# Mutating a nanobody against a Cytophagales nucleotidyltransferase domain protein

Our target was a polymerase beta nucleotidyltransferase domain-containing protein from Cytophagales.

Target sequence: MAIVTDLEKVNWKVTDIMKKHYGESLAKIILYGSYARGDFHEESDVDYVVLLDRENVSPFMEVTTTVSDRNDYYLETFIHISAVVVSHSQYLTSNRPFYKEVRKDGKVIYERGLVPSFA

Starting nanobody, numbered sequentially along the chain: QVQLQESGGGLVQAGGSLRLSCAASGIISNIFALAWYRQTPGKQRERIAIISSKGYTKYVDSVKGRFTISRDDAKNTMYLQMNSLIPEDTAVYYCNLRTLEGFRRTSFWGRGTQVTVSS

Co-folded model of the target and the binder:
């Protein structure tokens, strides 16, 4: 079994949090930003976009849905998880600068329908 | 309004010790984390020690085992015990207090105290 790196532990934690809140509507999680590019620093957020198979996603409201779990993780690890939750279909079709950055630099770390995780 | 004042800095010989204090005044609620940063000329401030409201701590490798962060809630004071000082520890040291209310994070900074370690 490979040694889990700090980033792999964070990816696993984010996936666990999002499965808890979204269940089967959770389509995909994509790491982006400095951790995806490899140019992070000690105080960088670990940035994720969370794609739901749901048409009416309010990103502001969905940030508040997971904030308690993400704060608890910070209090123990000092790692800020930044999560933007959006509609999967909107992500696929939108040309907003945010989505361009994610498509350029992002790395898929979870996708529903792949081999089940053992978490 | 929260105000922070560092003290305890000064000149010390290599191998010596200093204890920095950060006194907090004003209305302080919902403390999330307390940290010490340091800055040398021409470089960005570096977080060297942090303690969360749950008591977890983290240190950068260069100070681990030599520096200890602590807090005294009754006195609204945070400390940094610095042992086995080396010339590379010469810097301005800043305390930082972070509060969290709901999803709003607020950061407060002290004015800094100079630490100079002579060889």
């Amino acid at each position: 079994m490979a040694i889990v790196t700090d980033l792999e532990k964070v990816n696993w934690k984010v996936t666990d949090i999002m499965k808890k809140h979204y269940g089967e509507s959770l389509a995909k999680i994509i790491l982006y930003g400095s951790y995806a590019r490899g140019d992070f620093h000690e105080e960088s957020d670990v940035d994720y976009v969370v794609l739901l198979d749901r048409e009416n996603v309010s990103p502001f409201m969905e940030v508040t849905t997971t904030v308690s779990d993400r704060n608890d993780y910070y209090l123990e690890t000092f790692i800020h998880i930044s999560a933007v939750v959006v509609s999967h279909s909107q992500y696929l079709t939108s040309n907003r600068p945010f989505y361009k950055e994610v498509r350029k630099d992002g790395k898929v770390i979870y996708e529903r329908g792949l081999v089940p995780s053992f978490a | 309004q929260v105000q922070l004042q560092e003290s305890g800095g000064g000149l010390v010989q290599a191998g010596g010790s200093l204890r920095l204090s950060c006194a907090a005044s004003g209305i302080i609620s919902n403390i999330f984390a307390l940290a010490w940063y340091r800055q040398t000329p021409g470089k960005q401030r570096e977080r060297i020690a942090i303690i969360s409201s749950k008591g977890y701590t983290k240190y950068v490798d260069s100070v681990k085992g030599r520096f200890t962060i602590s807090r005294d809630d009754a006195k609204n004071t945070m400390y940094l015990q610095m042992n086995s000082l080396i010339p590379e520890d010469t810097a301005v040291y800043y305390c930082n207090l972070r509060t969290l209310e709901g999803f709003r994070r607020t950061s407060f900074w002290g004015r800094g105290t100079q630490v100079t370690v002579s060889s």

All structures and mutational effects here came from computation, and none was measured at the bench.

## I50S

We began with I50S in the binder's CDR2. The starting design had no reliable pose, so we could not say what Ile50 touched. Once I50S was in the sequence, predicted affinity was lower. The mutant's pose was also uncertain, leaving the loss unexplained.

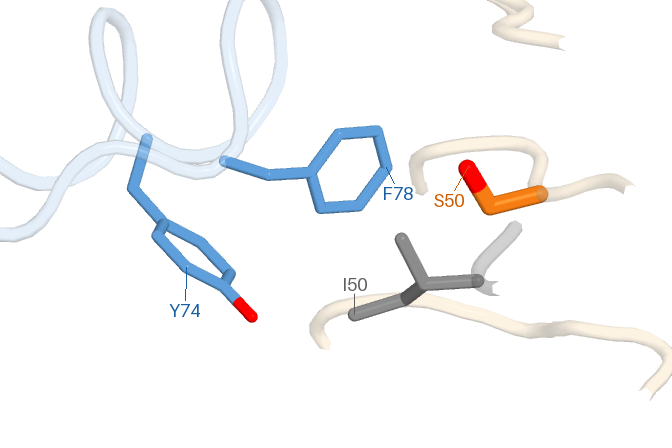
I50S with target Tyr74 and Phe78, showing the old side chain in gray, the new one in orange and target residues in blue. In every panel, a dashed line is a polar contact in that particular model; only those that persist from model to model count as bonds in the text.

## F32M/I51Y/L100S

This mutant changed one hydrophobic residue in each CDR, all with unknown contacts. The combination was expected to weaken the complex. No trustworthy pose emerged to tell us why.

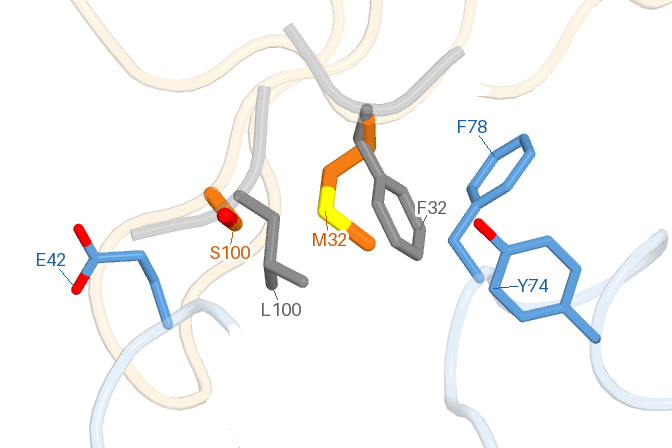
F32M and L100S with target Glu42, Tyr74 and Phe78, the old binder laid onto the new pose.

## S52D/Y56L/F103G

Here the starting design took on an acid and gave up two aromatic rings, again at positions with no known partners. Together these produced a loss in computed binding. The mutant could not be placed reliably, so the cause stayed open.

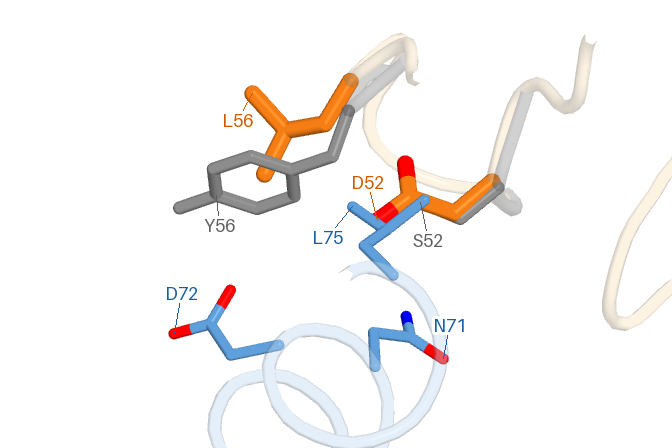
S52D and Y56L with target Asn71, Asp72 and Leu75, the old binder laid onto the new pose.

## A33L/I50F/Y56R

Still without contacts to guide us, we saw binder Ala33 and Ile50 enlarged and Tyr56 exchanged for a positive charge. Engagement with the target was predicted to fade. The pose remained unresolved, and the starting design stayed the current lead.

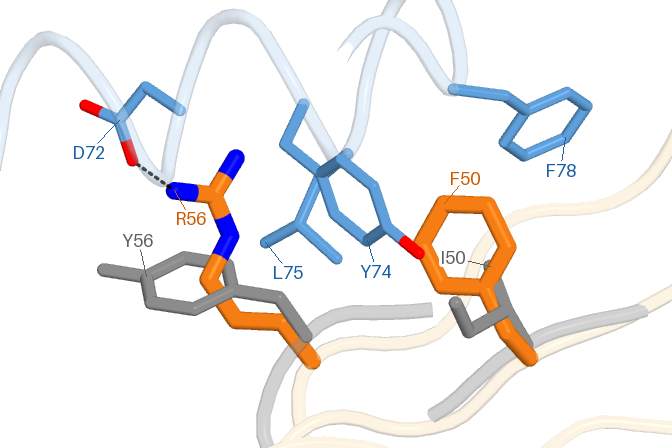
Y56R and I50F with target Asp72, Tyr74, Leu75 and Phe78, the old binder laid onto the new pose.

## A33I

A33I replaced a CDR1 alanine, whose partners were unknown, with a branched hydrocarbon side chain. This mutant was predicted to bind the target better, and it became the current lead.

Now we had a credible pose. Binder Ile33 nestled against the target's helix residues Tyr74 and Leu75 and its loop residue Phe78. Isoleucine probably covered a hydrophobic patch that alanine was too short to reach.

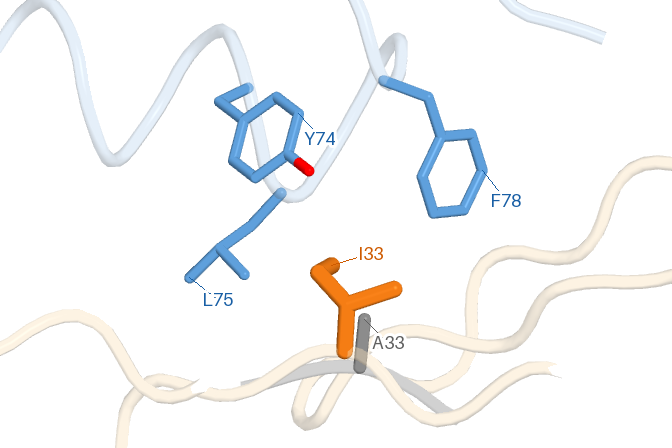
A33I with target Tyr74, Leu75 and Phe78.

## Y56R/K58L

In CDR2, Tyr56 had rested on target Glu76 and Phe78, and binder Lys58 on that same phenylalanine. The Y56R/K58L mutant roughly kept its predicted affinity and was not carried forward.

Binder Arg56 hydrogen-bonded to the backbone of target Glu76, while binder Leu58 reached target Met1. Both still touched Phe78, so the new contacts may simply have been worth about as much as the old.

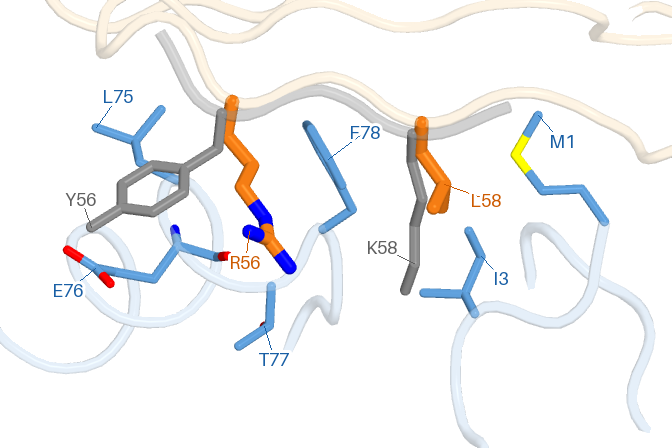
Y56R and K58L with target Met1, Ile3, Leu75, Glu76, Thr77 and Phe78.

## I50F/R105Y

Binder Ile50 had lain against target Phe78, while Arg105 in CDR3 had formed a salt bridge with target Asp45 and touched His80. Introduced into the current lead, I50F/R105Y produced a large loss in modelled binding.

The pose became unreliable. Crowding near Phe78 or removal of the salt bridge could have contributed, but we could not separate them.

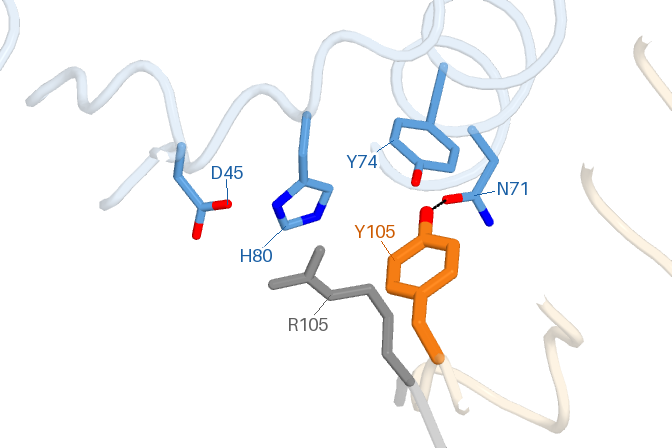
R105Y with target Asp45, Asn71, Tyr74 and His80.

## F32I/I50M/K58Q

Binder Phe32 had only grazed target Leu75, whereas binder Ile50 and Lys58 both met target Phe78. F32I/I50M/K58Q was expected to weaken the complex. With no dependable pose, we could only suspect that disturbing two neighbors of Phe78 was costly.

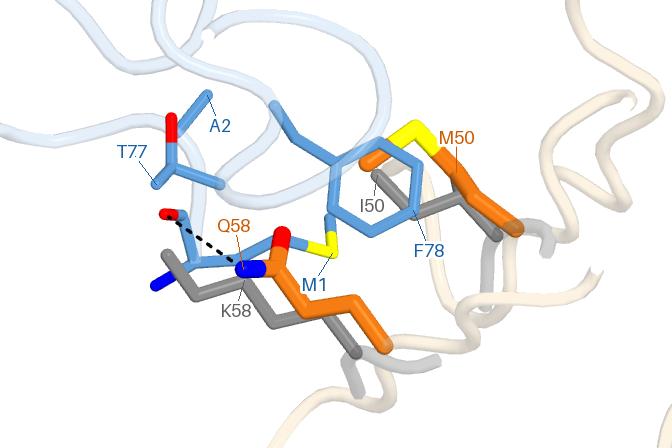
K58Q and I50M with target Met1, Ala2, Thr77 and Phe78.

## I50Y

This time binder Ile50, beside target Phe78, changed alone. Placed in the current lead, I50Y produced a loss in predicted binding, and the pose became uncertain.

Recall that serine had also lost ground here. With both a smaller and a larger replacement disfavored, the position seemed to suit isoleucine's size and nonpolar character.

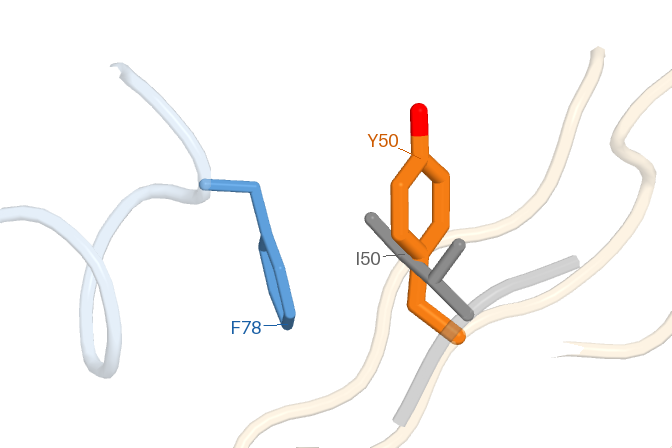
I50Y with target Phe78.

## I33A/I50T/I51V

Three binder isoleucines were shortened. Ile33 had covered target Tyr74, Leu75 and Phe78, while binder Ile50 leaned on that phenylalanine and Ile51 brushed it. This mutant's modelled engagement faded sharply.

It had no convincing placement. Undoing A33I was a plausible cause, although the other two mutations could have added to the loss.

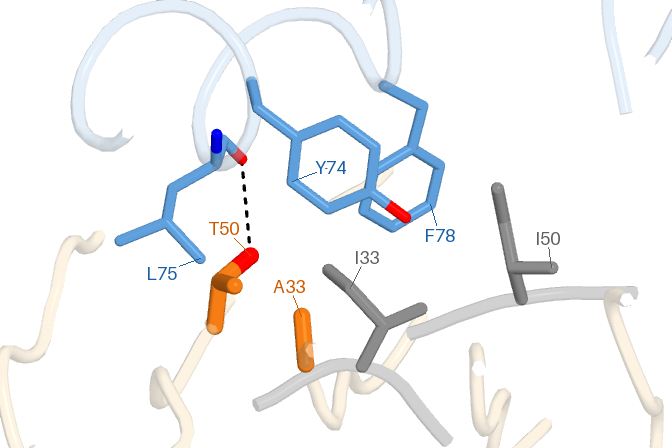
I33A and I50T with target Tyr74, Leu75 and Phe78.

## Y56D/F103W

Binder Tyr56 had contacted target Glu76 and Phe78, and Phe103 in CDR3 had sat on target Phe60, Val63 and Thr64. The Y56D/F103W mutant was predicted to bind far worse.

We had no reliable new contacts to inspect. Aspartate might have repelled Glu76, or tryptophan might have been too bulky.

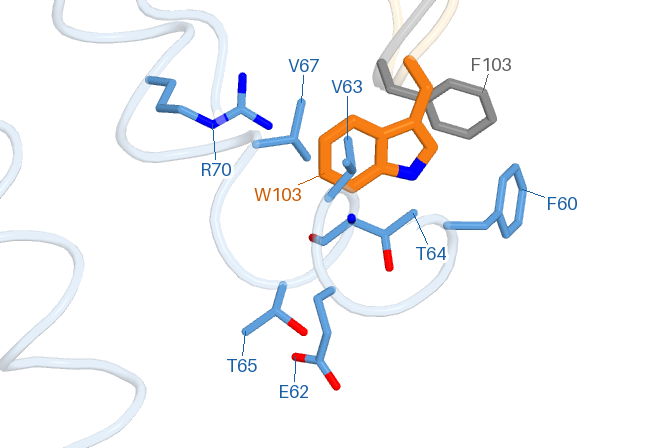
F103W with target Phe60, Glu62, Val63, Thr64, Thr65, Val67 and Arg70, the mutant laid onto the earlier design's pose.

## I33F

What about a ring where binder Ile33 met target Tyr74, Leu75 and Phe78? The I33F mutant lost predicted affinity, along with a well-defined pose. Hydrophobicity alone was apparently insufficient, and isoleucine's compact, branched shape probably mattered too.

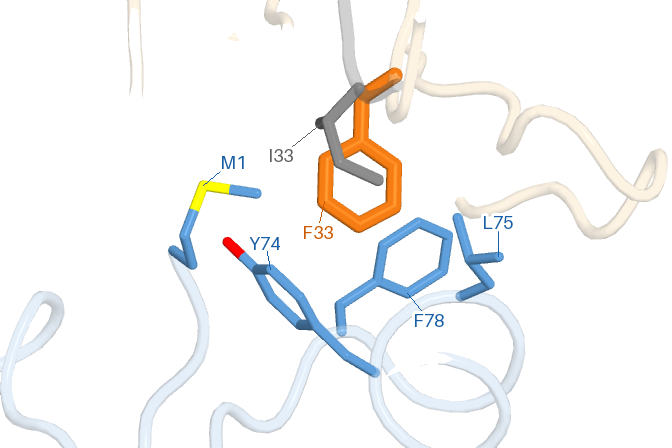
I33F with target Met1, Tyr74, Leu75 and Phe78.

## I31Q/Y56R/F103Y

Binder Ile31, in CDR1, had touched target Leu75. Binder Tyr56 had met target Glu76 and Phe78, and binder Phe103 target Phe60, Val63 and Thr64. Once I31Q/Y56R/F103Y was in the sequence, predicted affinity was higher, and all three joined A33I in the current lead.

The new Gln31 stayed on target Leu75 and added hydrogen bonds to Ser68, Asn71 and Asp72. Binder Arg56 kept its predecessor's partners, while Tyr103 let go of target Val63. Elsewhere, binder Lys58 gained a salt bridge to target Glu42, though other contacts were lost, including binder Tyr37's hydrogen bond to target Glu43.

Glutamine's amide plausibly suited the helix's polar side, but no mutant isolated its contribution.

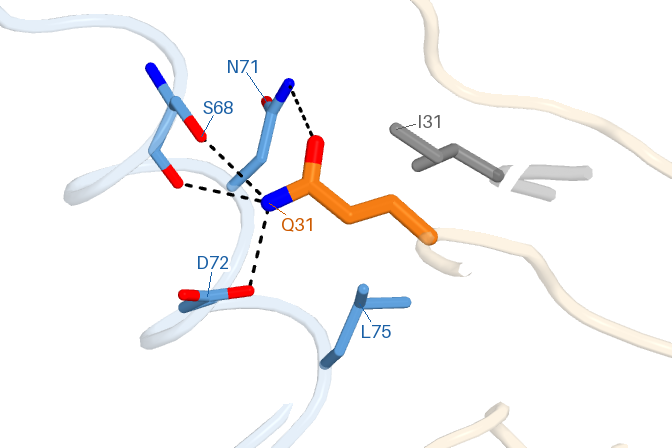
I31Q with target Ser68, Asn71, Asp72 and Leu75.

## R105L

In the current lead, binder Arg105 hydrogen-bonded to target Asn71. R105L was expected to weaken the complex, and it was set aside.

The leucine found no stable partner, and binder Gln31 lost its bonds to target Ser68 and Asn71. Contacts gained by binder Ile33 and Ser52 apparently did not repay those polar losses.

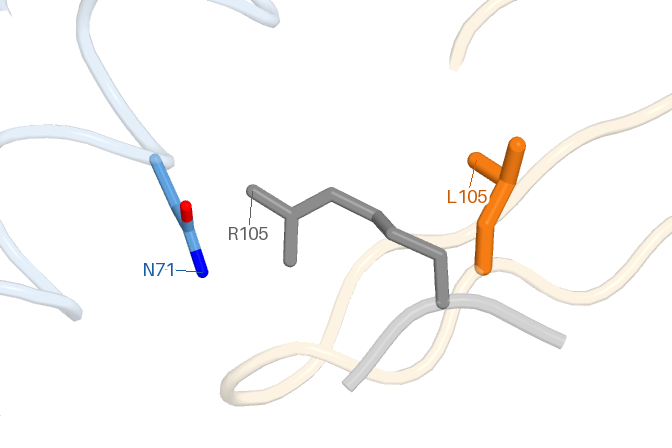
R105L with target Asn71.

## I33Y/S53R/L100M

All three binder positions bordered target Leu75: Ile33 pressed against it, Ser53 skimmed it, and Leu100 touched both it and target Asn71. Introduced into the current lead, I33Y/S53R/L100M produced a large loss in computed binding.

No firm pose remained. A ring at position 33 echoed I33F, but the other mutations may have shared the blame.

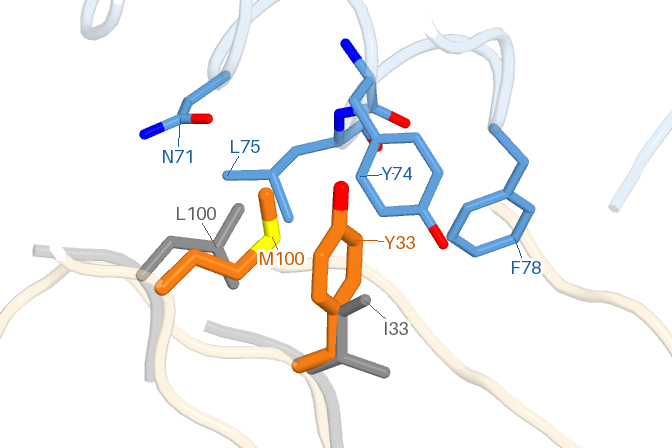
I33Y and L100M with target Asn71, Tyr74, Leu75 and Phe78, the mutant laid onto the earlier design's pose.

## K58L/R105L

Binder Lys58 had made a salt bridge with target Glu42, bonded to the Met1 backbone and touched Phe78. Binder Arg105 had bonded to target Asn71. With K58L/R105L, engagement was predicted to intensify, and this mutant became the current lead.

Binder Leu58 lay against target Met1 and Phe78, and binder Leu105 now found target Tyr74 and His80. The binder's Ile33 regained Phe78, and its framework residues Tyr37 and Arg47 engaged target Glu43, although binder Gln31 again lost its bonds to Ser68 and Asn71.

Only K58L distinguished this mutant from the unfavorable R105L, so it helped in this setting. Yet alongside Y56R it had brought no net gain. Perhaps the two leucines together supported a seating in which both could bury nonpolar surface.

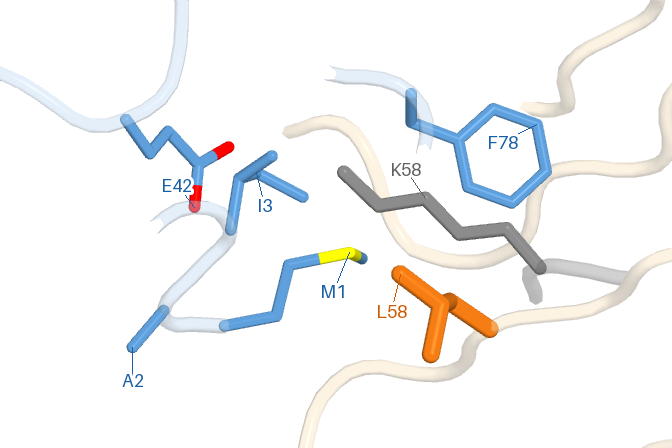
K58L with target Met1, Ala2, Ile3, Glu42 and Phe78.

## I51W/R56N/L58V

Back in CDR2, Ile51 had scarcely reached target Phe78. Binder Arg56 and Leu58 both rested on it, with the arginine also bonding to the backbone of target Glu76 and the leucine meeting target Met1. The I51W/R56N/L58V mutant was predicted to bind about as well, and the current lead stood.

Binder Trp51 remained peripheral, Asn56 and Val58 preserved the packing, and the hydrogen bond moved to the backbone of target Leu75. That continuity probably explained the tolerance.

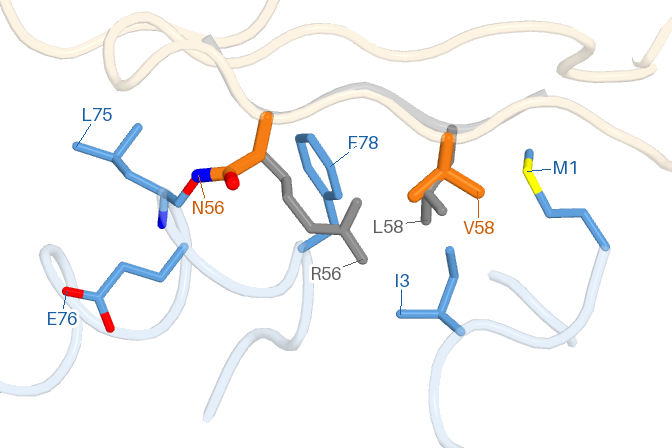
R56N and L58V with target Met1, Ile3, Leu75, Glu76 and Phe78.

## R56K/L105R

These mutations replaced binder Arg56, bonded to the backbone of target Glu76, and binder Leu105, seated on target Tyr74 and His80. The R56K/L105R mutant lost computed affinity.

Lysine traded the backbone bond for a salt bridge with Glu76. The restored arginine hydrogen-bonded to target Asn71 and His80 but came close to target Arg70. Repulsion and lost packing may have outweighed the new polar contacts, though neither mutation was tested alone in this background.

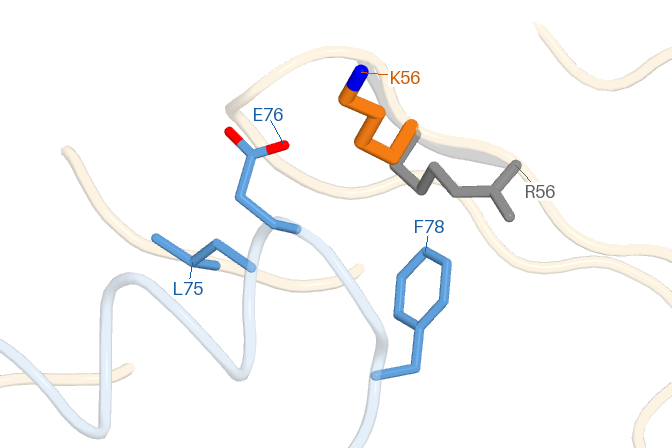
R56K with target Leu75, Glu76 and Phe78.

## L58Q/L105R

Binder Leu58 had covered target Met1 and Phe78, and binder Leu105 target Tyr74 and His80. Once L58Q/L105R was in the sequence, predicted affinity was much lower.

The glutamine kept only Phe78, and the arginine bonded to target Asn71. Binder Gln31 gained a bond to target Asp72, but binder Tyr37 and Arg98 lost theirs to target Glu43, and binder Leu100 left target Tyr74. Removing both leucines seemed to loosen the wider interface.

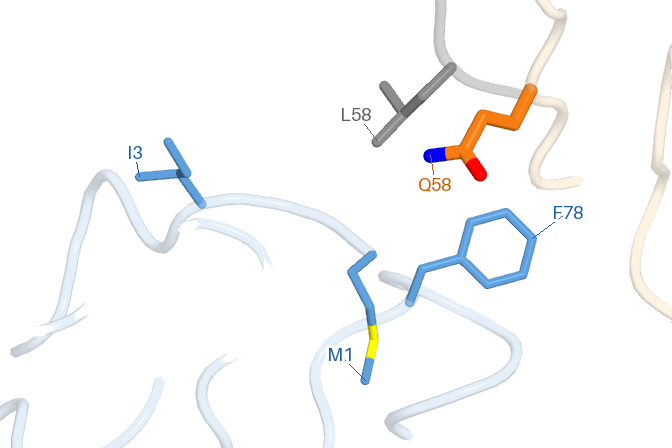
L58Q with target Met1, Ile3 and Phe78.

## I31Q/A33I/Y56R/K58L/F103Y/R105L

The best design overall combined A33I, I31Q/Y56R/F103Y and K58L/R105L. It was predicted to bind far better than the start, with a confidently modelled interface.

Final sequence: QVQLQESGGGLVQAGGSLRLSCAASGIISNQFILAWYRQTPGKQRERIAIISSKGRTLYVDSVKGRFTISRDDAKNTMYLQMNSLIPEDTAVYYCNLRTLEGYRLTSFWGRGTQVTVSS

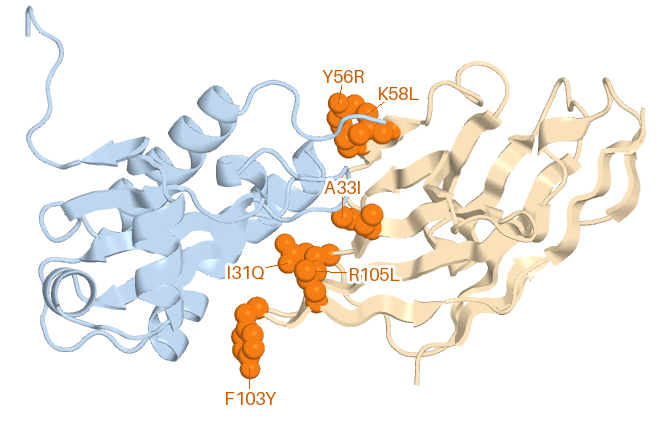
The final complex, with the target in pale blue, the binder in pale orange and side chains that differ from the start as orange spheres.

So what did this target want? Above all, the predictions favored aliphatic side chains around its Tyr74, Leu75 and Phe78. On the binder, that meant isoleucine at 33 and 50, with Leu100 alongside, and leucines together at 58 and 105 to extend coverage to target Met1 and His80. Binder Gln31 rested on target Leu75, and binder Tyr103 laid a ring on target Val63 and Thr64.

Around that center, the favored design met acids with positive charges and hydrogen-bond donors. Binder Lys54 paired with target Asp72 and Glu76, and binder Arg98 and Tyr37 with target Glu43. Binder Arg56 bonded to the helix backbone, a role asparagine also filled in one combination.

The predictions argued against alanine or an aromatic ring at binder position 33, against replacing Ile50, and against exchanging both Leu58 and Leu105 for polar residues. They also favored judging mutations in context, since leucine at 105 was a setback alone and part of the best design alongside leucine at 58.